Engineer: The target is a DUF3846 domain-containing protein from Mycolicibacter.

Target sequence: MTDTCISALVLYADSAAIPYPSQLNPDVERYHAIVGGYIESVRLTMPDGTQAAMYVNEEGKLDGLPVNPVATLLVRTLNLHIGKQDIVGTVVIVGVDGCEDADVPGAVVSVVQQLHVELRIAGYVRTLRERGER

Starting nanobody, numbered sequentially: QVQLQESGGGLVQAGGSLRLSCTYSGQIAGIIALGWFRQAPGKERETVATIQRLVGAVQYADAVKGRFTISRDNAKDTVYLEMNSLKPEDTAVYYCASSSDGLDEGDFANWGQGTQVTVSS

In silico complex, binder last:
Amino acid sequence: MTDTCISALVLYADSAAIPYPSQLNPDVERYHAIVGGYIESVRLTMPDGTQAAMYVNEEGKLDGLPVNPVATLLVRTLNLHIGKQDIVGTVVIVGVDGCEDADVPGAVVSVVQQLHVELRIAGYVRTLRERGER
Amino acid sequence: QVQLQESGGGLVQAGGSLRLSCTYSGQIAGIIALGWFRQAPGKERETVATIQRLVGAVQYADAVKGRFTISRDNAKDTVYLEMNSLKPEDTAVYYCASSSDGLDEGDFANWGQGTQVTVSS
Repeated sequence: MTDTCISALVLYADSAAIPYPSQLNPDVERYHAIVGGYIESVRLTMPDGTQAAMYVNEEGKLDGLPVNPVATLLVRTLNLHIGKQDIVGTVVIVGVDGCEDADVPGAVVSVVQQLHVELRIAGYVRTLRERGER
Repeated sequence: QVQLQESGGGLVQAGGSLRLSCTYSGQIAGIIALGWFRQAPGKERETVATIQRLVGAVQYADAVKGRFTISRDNAKDTVYLEMNSLKPEDTAVYYCASSSDGLDEGDFANWGQGTQVTVSS
């Protein structure tokens, strides 16, 4: 009998590094430790029907956690029903296989990485614009 | 904020083809979808086609299915509308627009100035 680890994507609200999957044990206590509290699940669906889940701190807005821009845009991209809500704090993204957590889909990782890069470029462009009068 | 600029409009004979381009700039990461819309004189503006920017899913109005193709080139921050088998009924000002949330026409909050397409019989 072996412990099962899965490939998951942990997104911090303000990380500069390109996010990539890491191995973790897919249990609720591990998710609580990563997000910093009790969790709430947000469904993510690719156009081809591929499913993923994002675990977020269910009290994150009440606790004043910072907006997570990549997670927010990912939800707006892959869950059109949820509207313009911000996602806050550290999140964990996993795949879904029936009722089980599974490896995060590569297509979801790609969307996350593209959003991360685009947001870093946008911040850099804003910085150059602010410096352009020097 | 997002800026959009259409190009490629013009006069074309019925049965002809035309390719519209729309370049977008600004807060690109926030763009969930791009779309082409059109408004003929005296008519309400209507959706022509939409594309989700990152995942590439497309939708078309029934009137243009099989004749028009929406596509994007994310390296050039450009969305295209390839229009084939054009009819005089396709005459309109064509607008490019972007949505930061949702795919319904009311979700598209940023608009270009439009480009005229005129199809002569």

Analyst: All structures and outcomes here are model predictions, untested by experiment.

Engineer: How do the nanobody replacements I28M, G30A and D101I affect binding?

Analyst: Predicted binding is essentially unaltered, so the starting design remains the current lead. In CDR1, M28 leans more firmly on the target's E118, while A30 loses glycine's faint contact with target L73. In CDR3, I101 keeps the contact with target K84 and adds R76. The backbone of S100 also gains a hydrogen bond to R76, without net benefit.

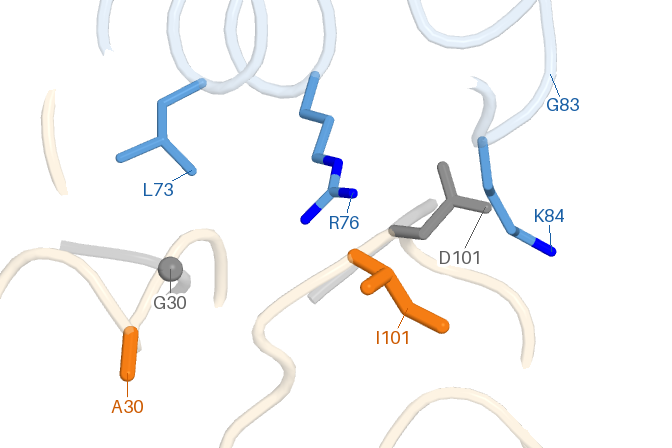
D101I and G30A near target L73, R76 and K84, with old side chains gray, new ones orange and target residues blue. These views use one predicted model apiece and draw its polar contacts as dashes; the text goes by what most predictions agree on, which may be fewer bonds.

Engineer: Rank the A29T, L54V, G102A mutant against the current lead.

Analyst: The lead is predicted to bind far more strongly. Its A29 sits against target E118 and L119, and its CDR2 residue L54 against Q114 and L115. The mutant cannot be placed reliably, so the cause is unclear.

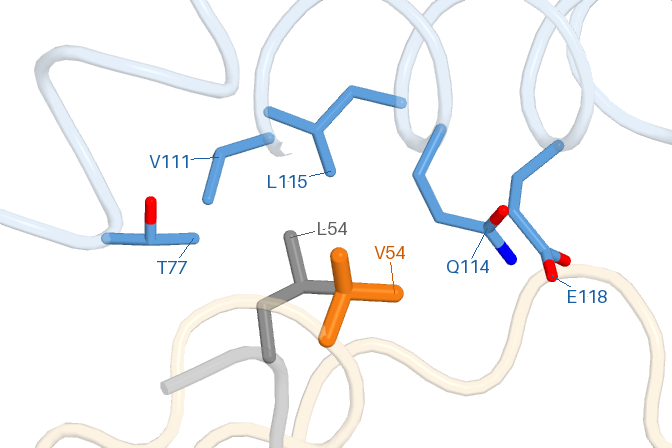
L54V beside target V111, Q114 and L115.

Engineer: Tighter or looser after G30F and D101G?

Analyst: Much tighter in the prediction, and this becomes the current lead. Where glycine only grazed target L73, F30 lies against both L73 and L119, plausibly covering a hydrophobic patch between helices. G101 gives up most of the contact with target K84. The S100 backbone bond to target R76 appears again. Neither replacement can take sole credit.

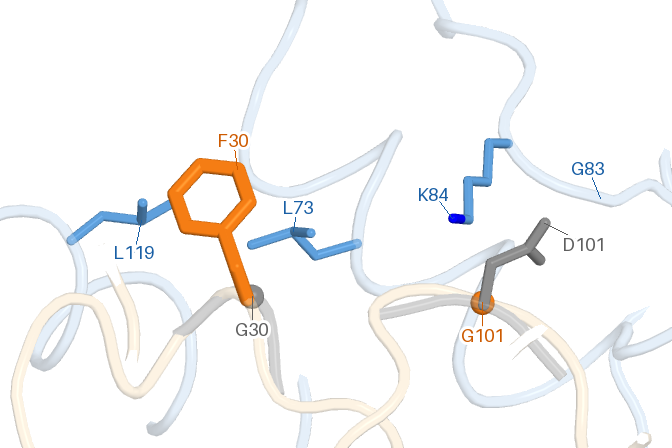
G30F and D101G with target L73, K84 and L119.

Engineer: Claim: I28G, F30L and I32V together make a better binder. Agree?

Analyst: Disagree; predicted binding is far worse. L30 leaves target L73 for E118, L119 and A122, while A29 loses its hold on E118 and L119. The shorter V32 lets go of target R76, and G28 only skims the surface. CDR1 seems to slip out of its seat.

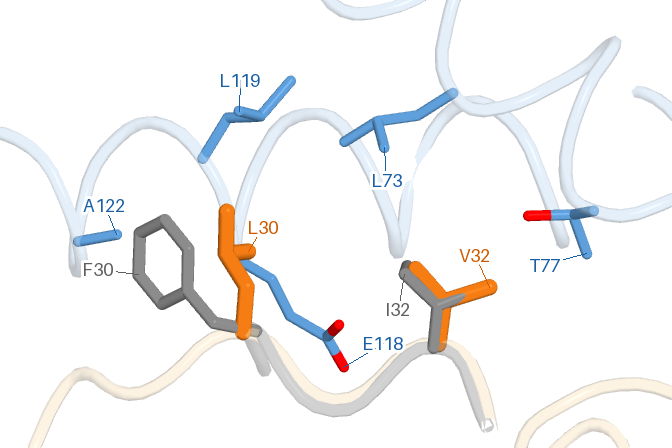
F30L and I32V near target L73, T77 and L119, with the old binder overlaid on the new pose.

Engineer: What is the effect of A29V with R53H?

Analyst: Predicted binding suffers badly. V29 keeps alanine's contacts and adds target A122, but H53 loses arginine's salt bridge to target E118. Histidine is shorter and mostly uncharged, so it is probably a poor partner for that glutamate. The S100 bond to target R76 also goes.

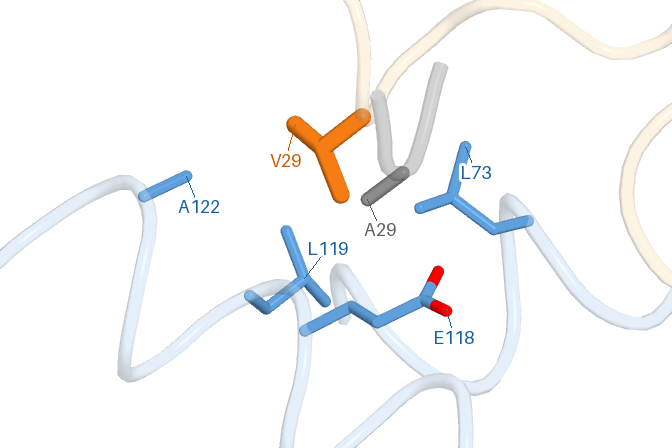
A29V among target E118, L119 and A122.

Engineer: Which binds more strongly, the current lead or a mutant with F30M and I32L?

Analyst: The lead, by a wide predicted margin. M30 touches target L73 but not L119, suggesting that a flexible chain spans them less well than a ring. L32 adds target T77 and L80, yet V55 loses T77 and S100 loses its bond to R76.

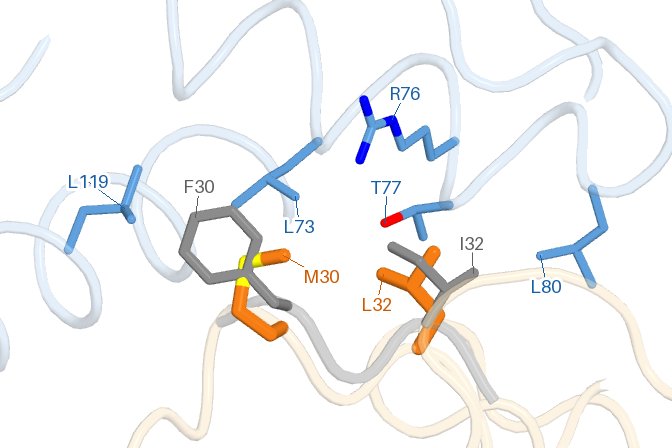
I32L and F30M with target L73, R76, T77, L80 and L119.

Engineer: Do L54I, G102K and D107P tighten or loosen binding?

Analyst: They are predicted to loosen it greatly. I54 adds target V111 and Q114, and the backbone of K102 bonds to target R76. But the nanobody shifts, taking F30 off target L73 and L103 off L80, and breaking the S100 bond to R76. Those losses apparently outweigh the gains.

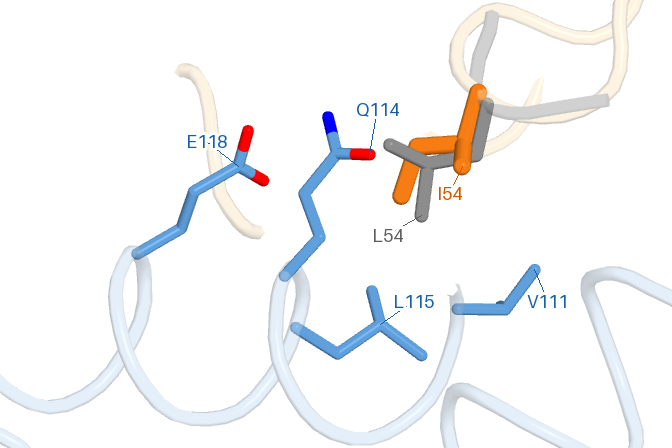
L54I against target V111, Q114 and L115.

Engineer: Suppose I say I32Y with S100F beats the current lead.

Analyst: I disagree; it is predicted to be much worse. In the lead, I32 rests against target R76, and S100 hydrogen-bonds to R76 and K84. Aromatic rings may crowd this spot, though the mutant yields no dependable arrangement to confirm that.

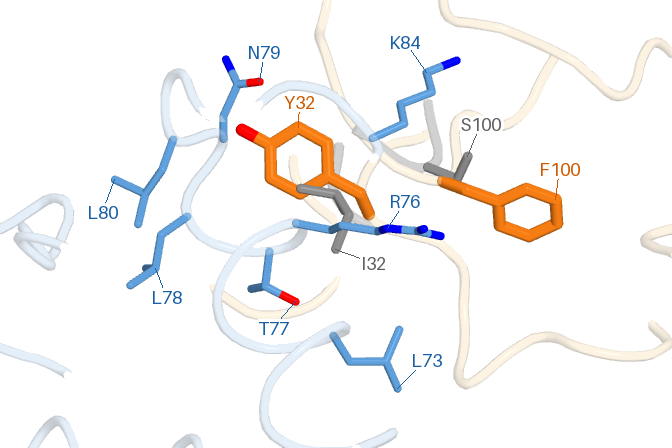
I32Y and S100F around target R76, T77 and K84.

Engineer: Characterise the effect of I28V, F30S and L103I.

Analyst: Modelled binding suffers. V28 drops a marginal contact with target E118, and I103 still meets target L80. The likelier cause is S30, which is small and polar, only brushes target L73 and no longer reaches L119.

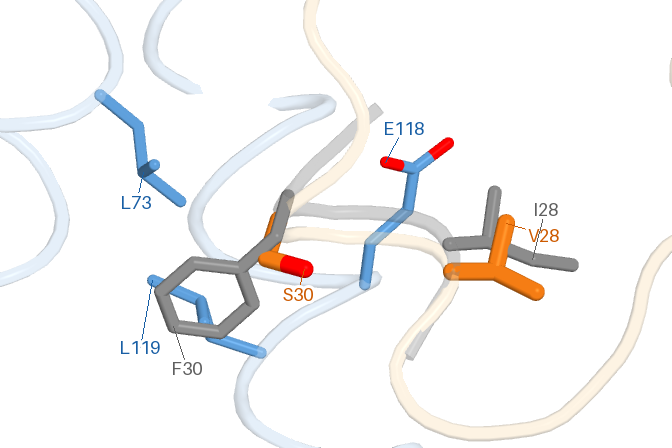
F30S and I28V near target L73, E118 and L119.

Engineer: How does R53W with S100D rank against the current lead?

Analyst: The lead appears far stronger in the prediction. Tryptophan cannot supply the charge that R53 offers target E118, and aspartate replaces a serine that bonds to target R76 and K84. The mutant's placement is too uncertain to separate these effects.

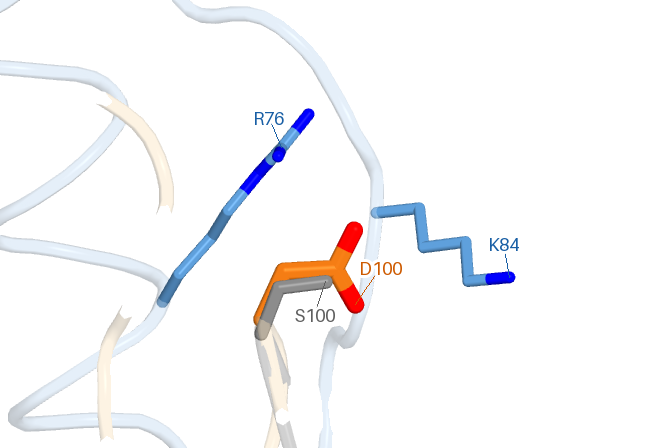
S100D beside target R76 and K84.

Engineer: Tighter or looser with L54R, S100D and G101W?

Analyst: Much looser, as modelled. R54 keeps target L115 and forms a salt bridge to E118, while W101 spreads over target R76, G83 and K84. However, D100 loses serine's hydrogen bonds, A29 leaves target L119 and V55 leaves T77. An acid near basic residues does not guarantee pairing.

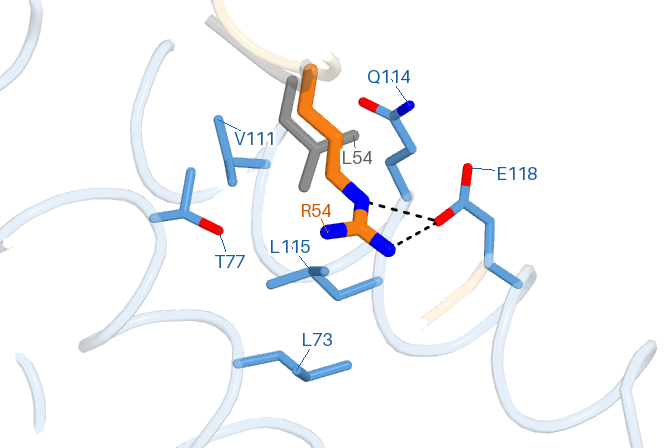
L54R with target L115 and E118.

Engineer: Claim: the A29T, R53E, L103Y mutant is a better binder. Agree or disagree?

Analyst: Disagree; it is expected to bind far worse. E53 could repel target E118, which arginine attracted. T29 adds bulk beside target L119, and Y103 replaces the leucine against target L80. Without a trustworthy modelled complex, these are only possible causes.

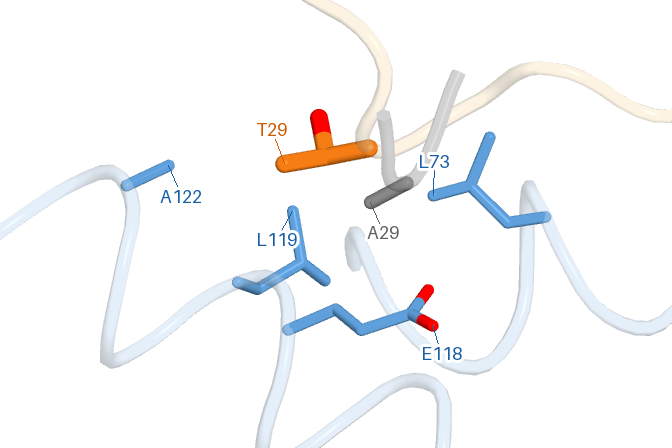
A29T near target E118 and L119, with the mutant overlaid on the earlier design's pose.

Engineer: What do Q52R, V58T and G106E do to binding?

Analyst: Predicted binding improves, and this becomes the current lead. Glutamine 52 in CDR2 hardly reached target T77 and L80. The longer R52 hydrogen-bonds to the T77 backbone and lies along L80, and I32 gains target L73. Positions 58 and 106 make no lasting contact before or after, so R52 is the likeliest contributor, although it is not isolated.

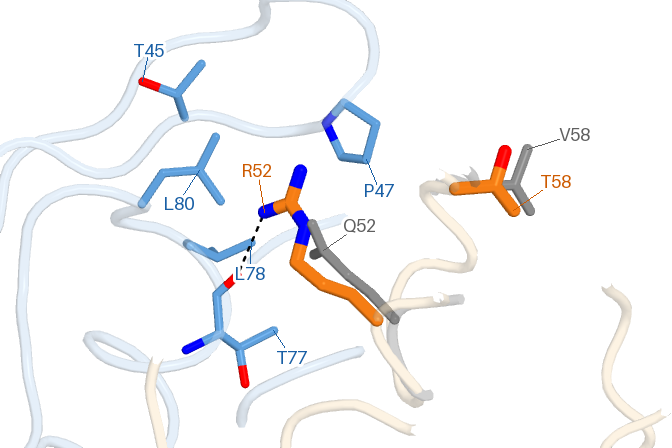
Q52R and V58T with target P47, T77 and L80.

Engineer: Rank F30M with L54F against the current lead.

Analyst: The lead is predicted to be much stronger. Its F30 spans target L73 and L119, and L54 nestles against V111 and L115. Methionine may cover too little and F54 may be too bulky, but the mutant has no credible placement to inspect.

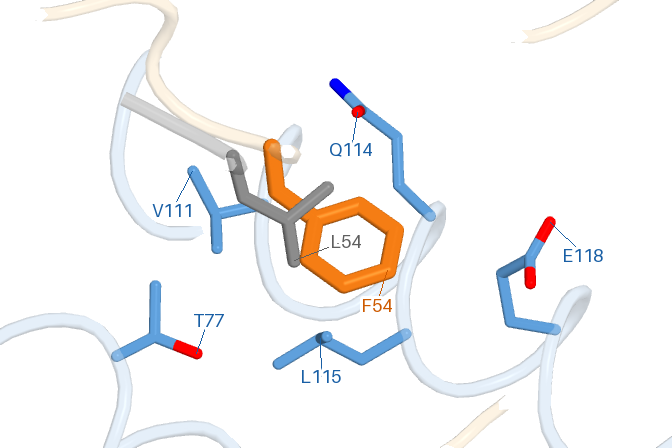
L54F near target V111, Q114 and L115.

Engineer: Is binding tighter or looser after I28H, F30V and V55M?

Analyst: Far looser, by prediction. M55 keeps target P47 and T77 and adds L78, while H28 has no stable contact. V30 scarcely reaches target L73 and loses L119, again suggesting that position 30 needs a broad hydrophobic side chain.

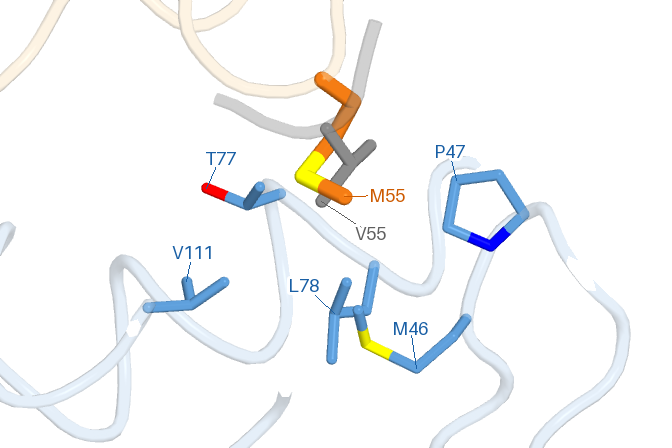
V55M with target P47, T77 and L78.

Engineer: Would you agree that R52K, S100G and G101F make a better binder?

Analyst: No, predicted binding is worse. K52 bonds to the backbone of target R76, T77 and N79 but gives up L80, and I32 loses target L73. G100 keeps the backbone bond to R76, and F101 settles against R76 and K84. With gains and losses mixed, the contacts leave the drop unexplained.

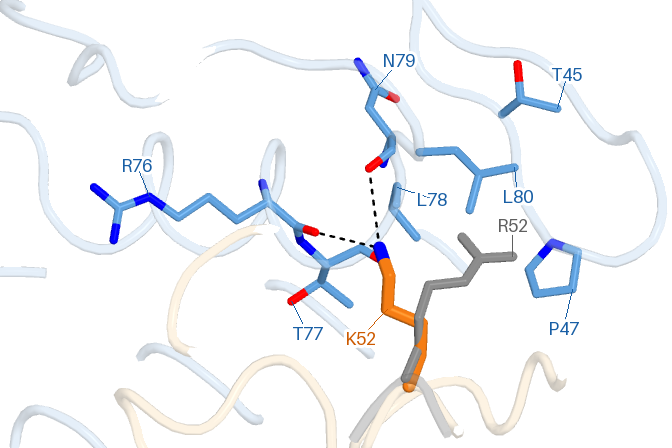
R52K near target R76, T77, N79 and L80.

Engineer: Describe the effect of A33V, D104R and A109E.

Analyst: Predicted binding improves, so these are kept. In CDR3, alanine 109 had no regular contact, whereas E109 lies against target K84 and forms a salt bridge with it. D107 also pairs with that lysine, and the G101 backbone bonds to it. V33 just grazes target L80, and R104 stays clear of the target. Charge pairing at K84 is a plausible reason, though the replacements come together.

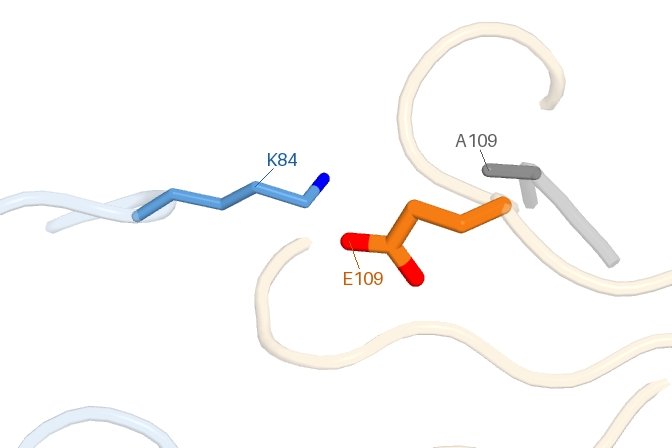
A109E beside target K84.

Engineer: Which design is best overall?

Analyst: The one carrying G30F, A33V, Q52R, V58T, D101G, D104R, G106E and A109E. It is predicted to bind far better than the start, with a confidently modelled interface.

Its sequence: QVQLQESGGGLVQAGGSLRLSCTYSGQIAFIIVLGWFRQAPGKERETVATIRRLVGATQYADAVKGRFTISRDNAKDTVYLEMNSLKPEDTAVYYCASSSGGLREEDFENWGQGTQVTVSS

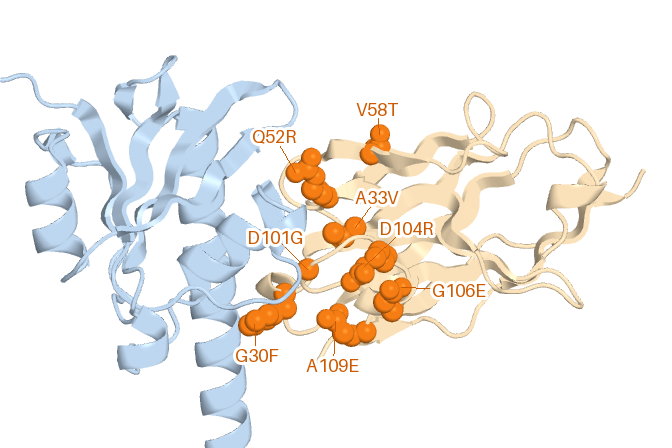
The final complex, with the target pale blue, the nanobody pale orange and side chains that differ from the start as orange spheres.

Engineer: What does this target want from a binder?

Analyst: The predictions favor hydrophobic cover on its helices, supported by charge pairs. In CDR1, that means phenylalanine at 30 across target L73 and L119, a small alanine at 29, and isoleucine at 32 against L73, R76 and T77.

In CDR2, they favor R52 reaching the target's T77 backbone and L80, and R53 pairing with E118. L54 covers target V111, Q114 and L115, while V55 and A57 meet P47.

In CDR3, they favor small residues at 100 and 101, whose backbones bond to target R76 and K84. L103 covers target L80, and the acids at 107 and 109 pair with K84.

The predictions discourage shrinking F30, removing the positive charge at 53, replacing L54, or putting an acid or ring at 100. Every mutant combines replacements, so these preferences are inferences. Extra contacts repeatedly fail to help when established ones are lost.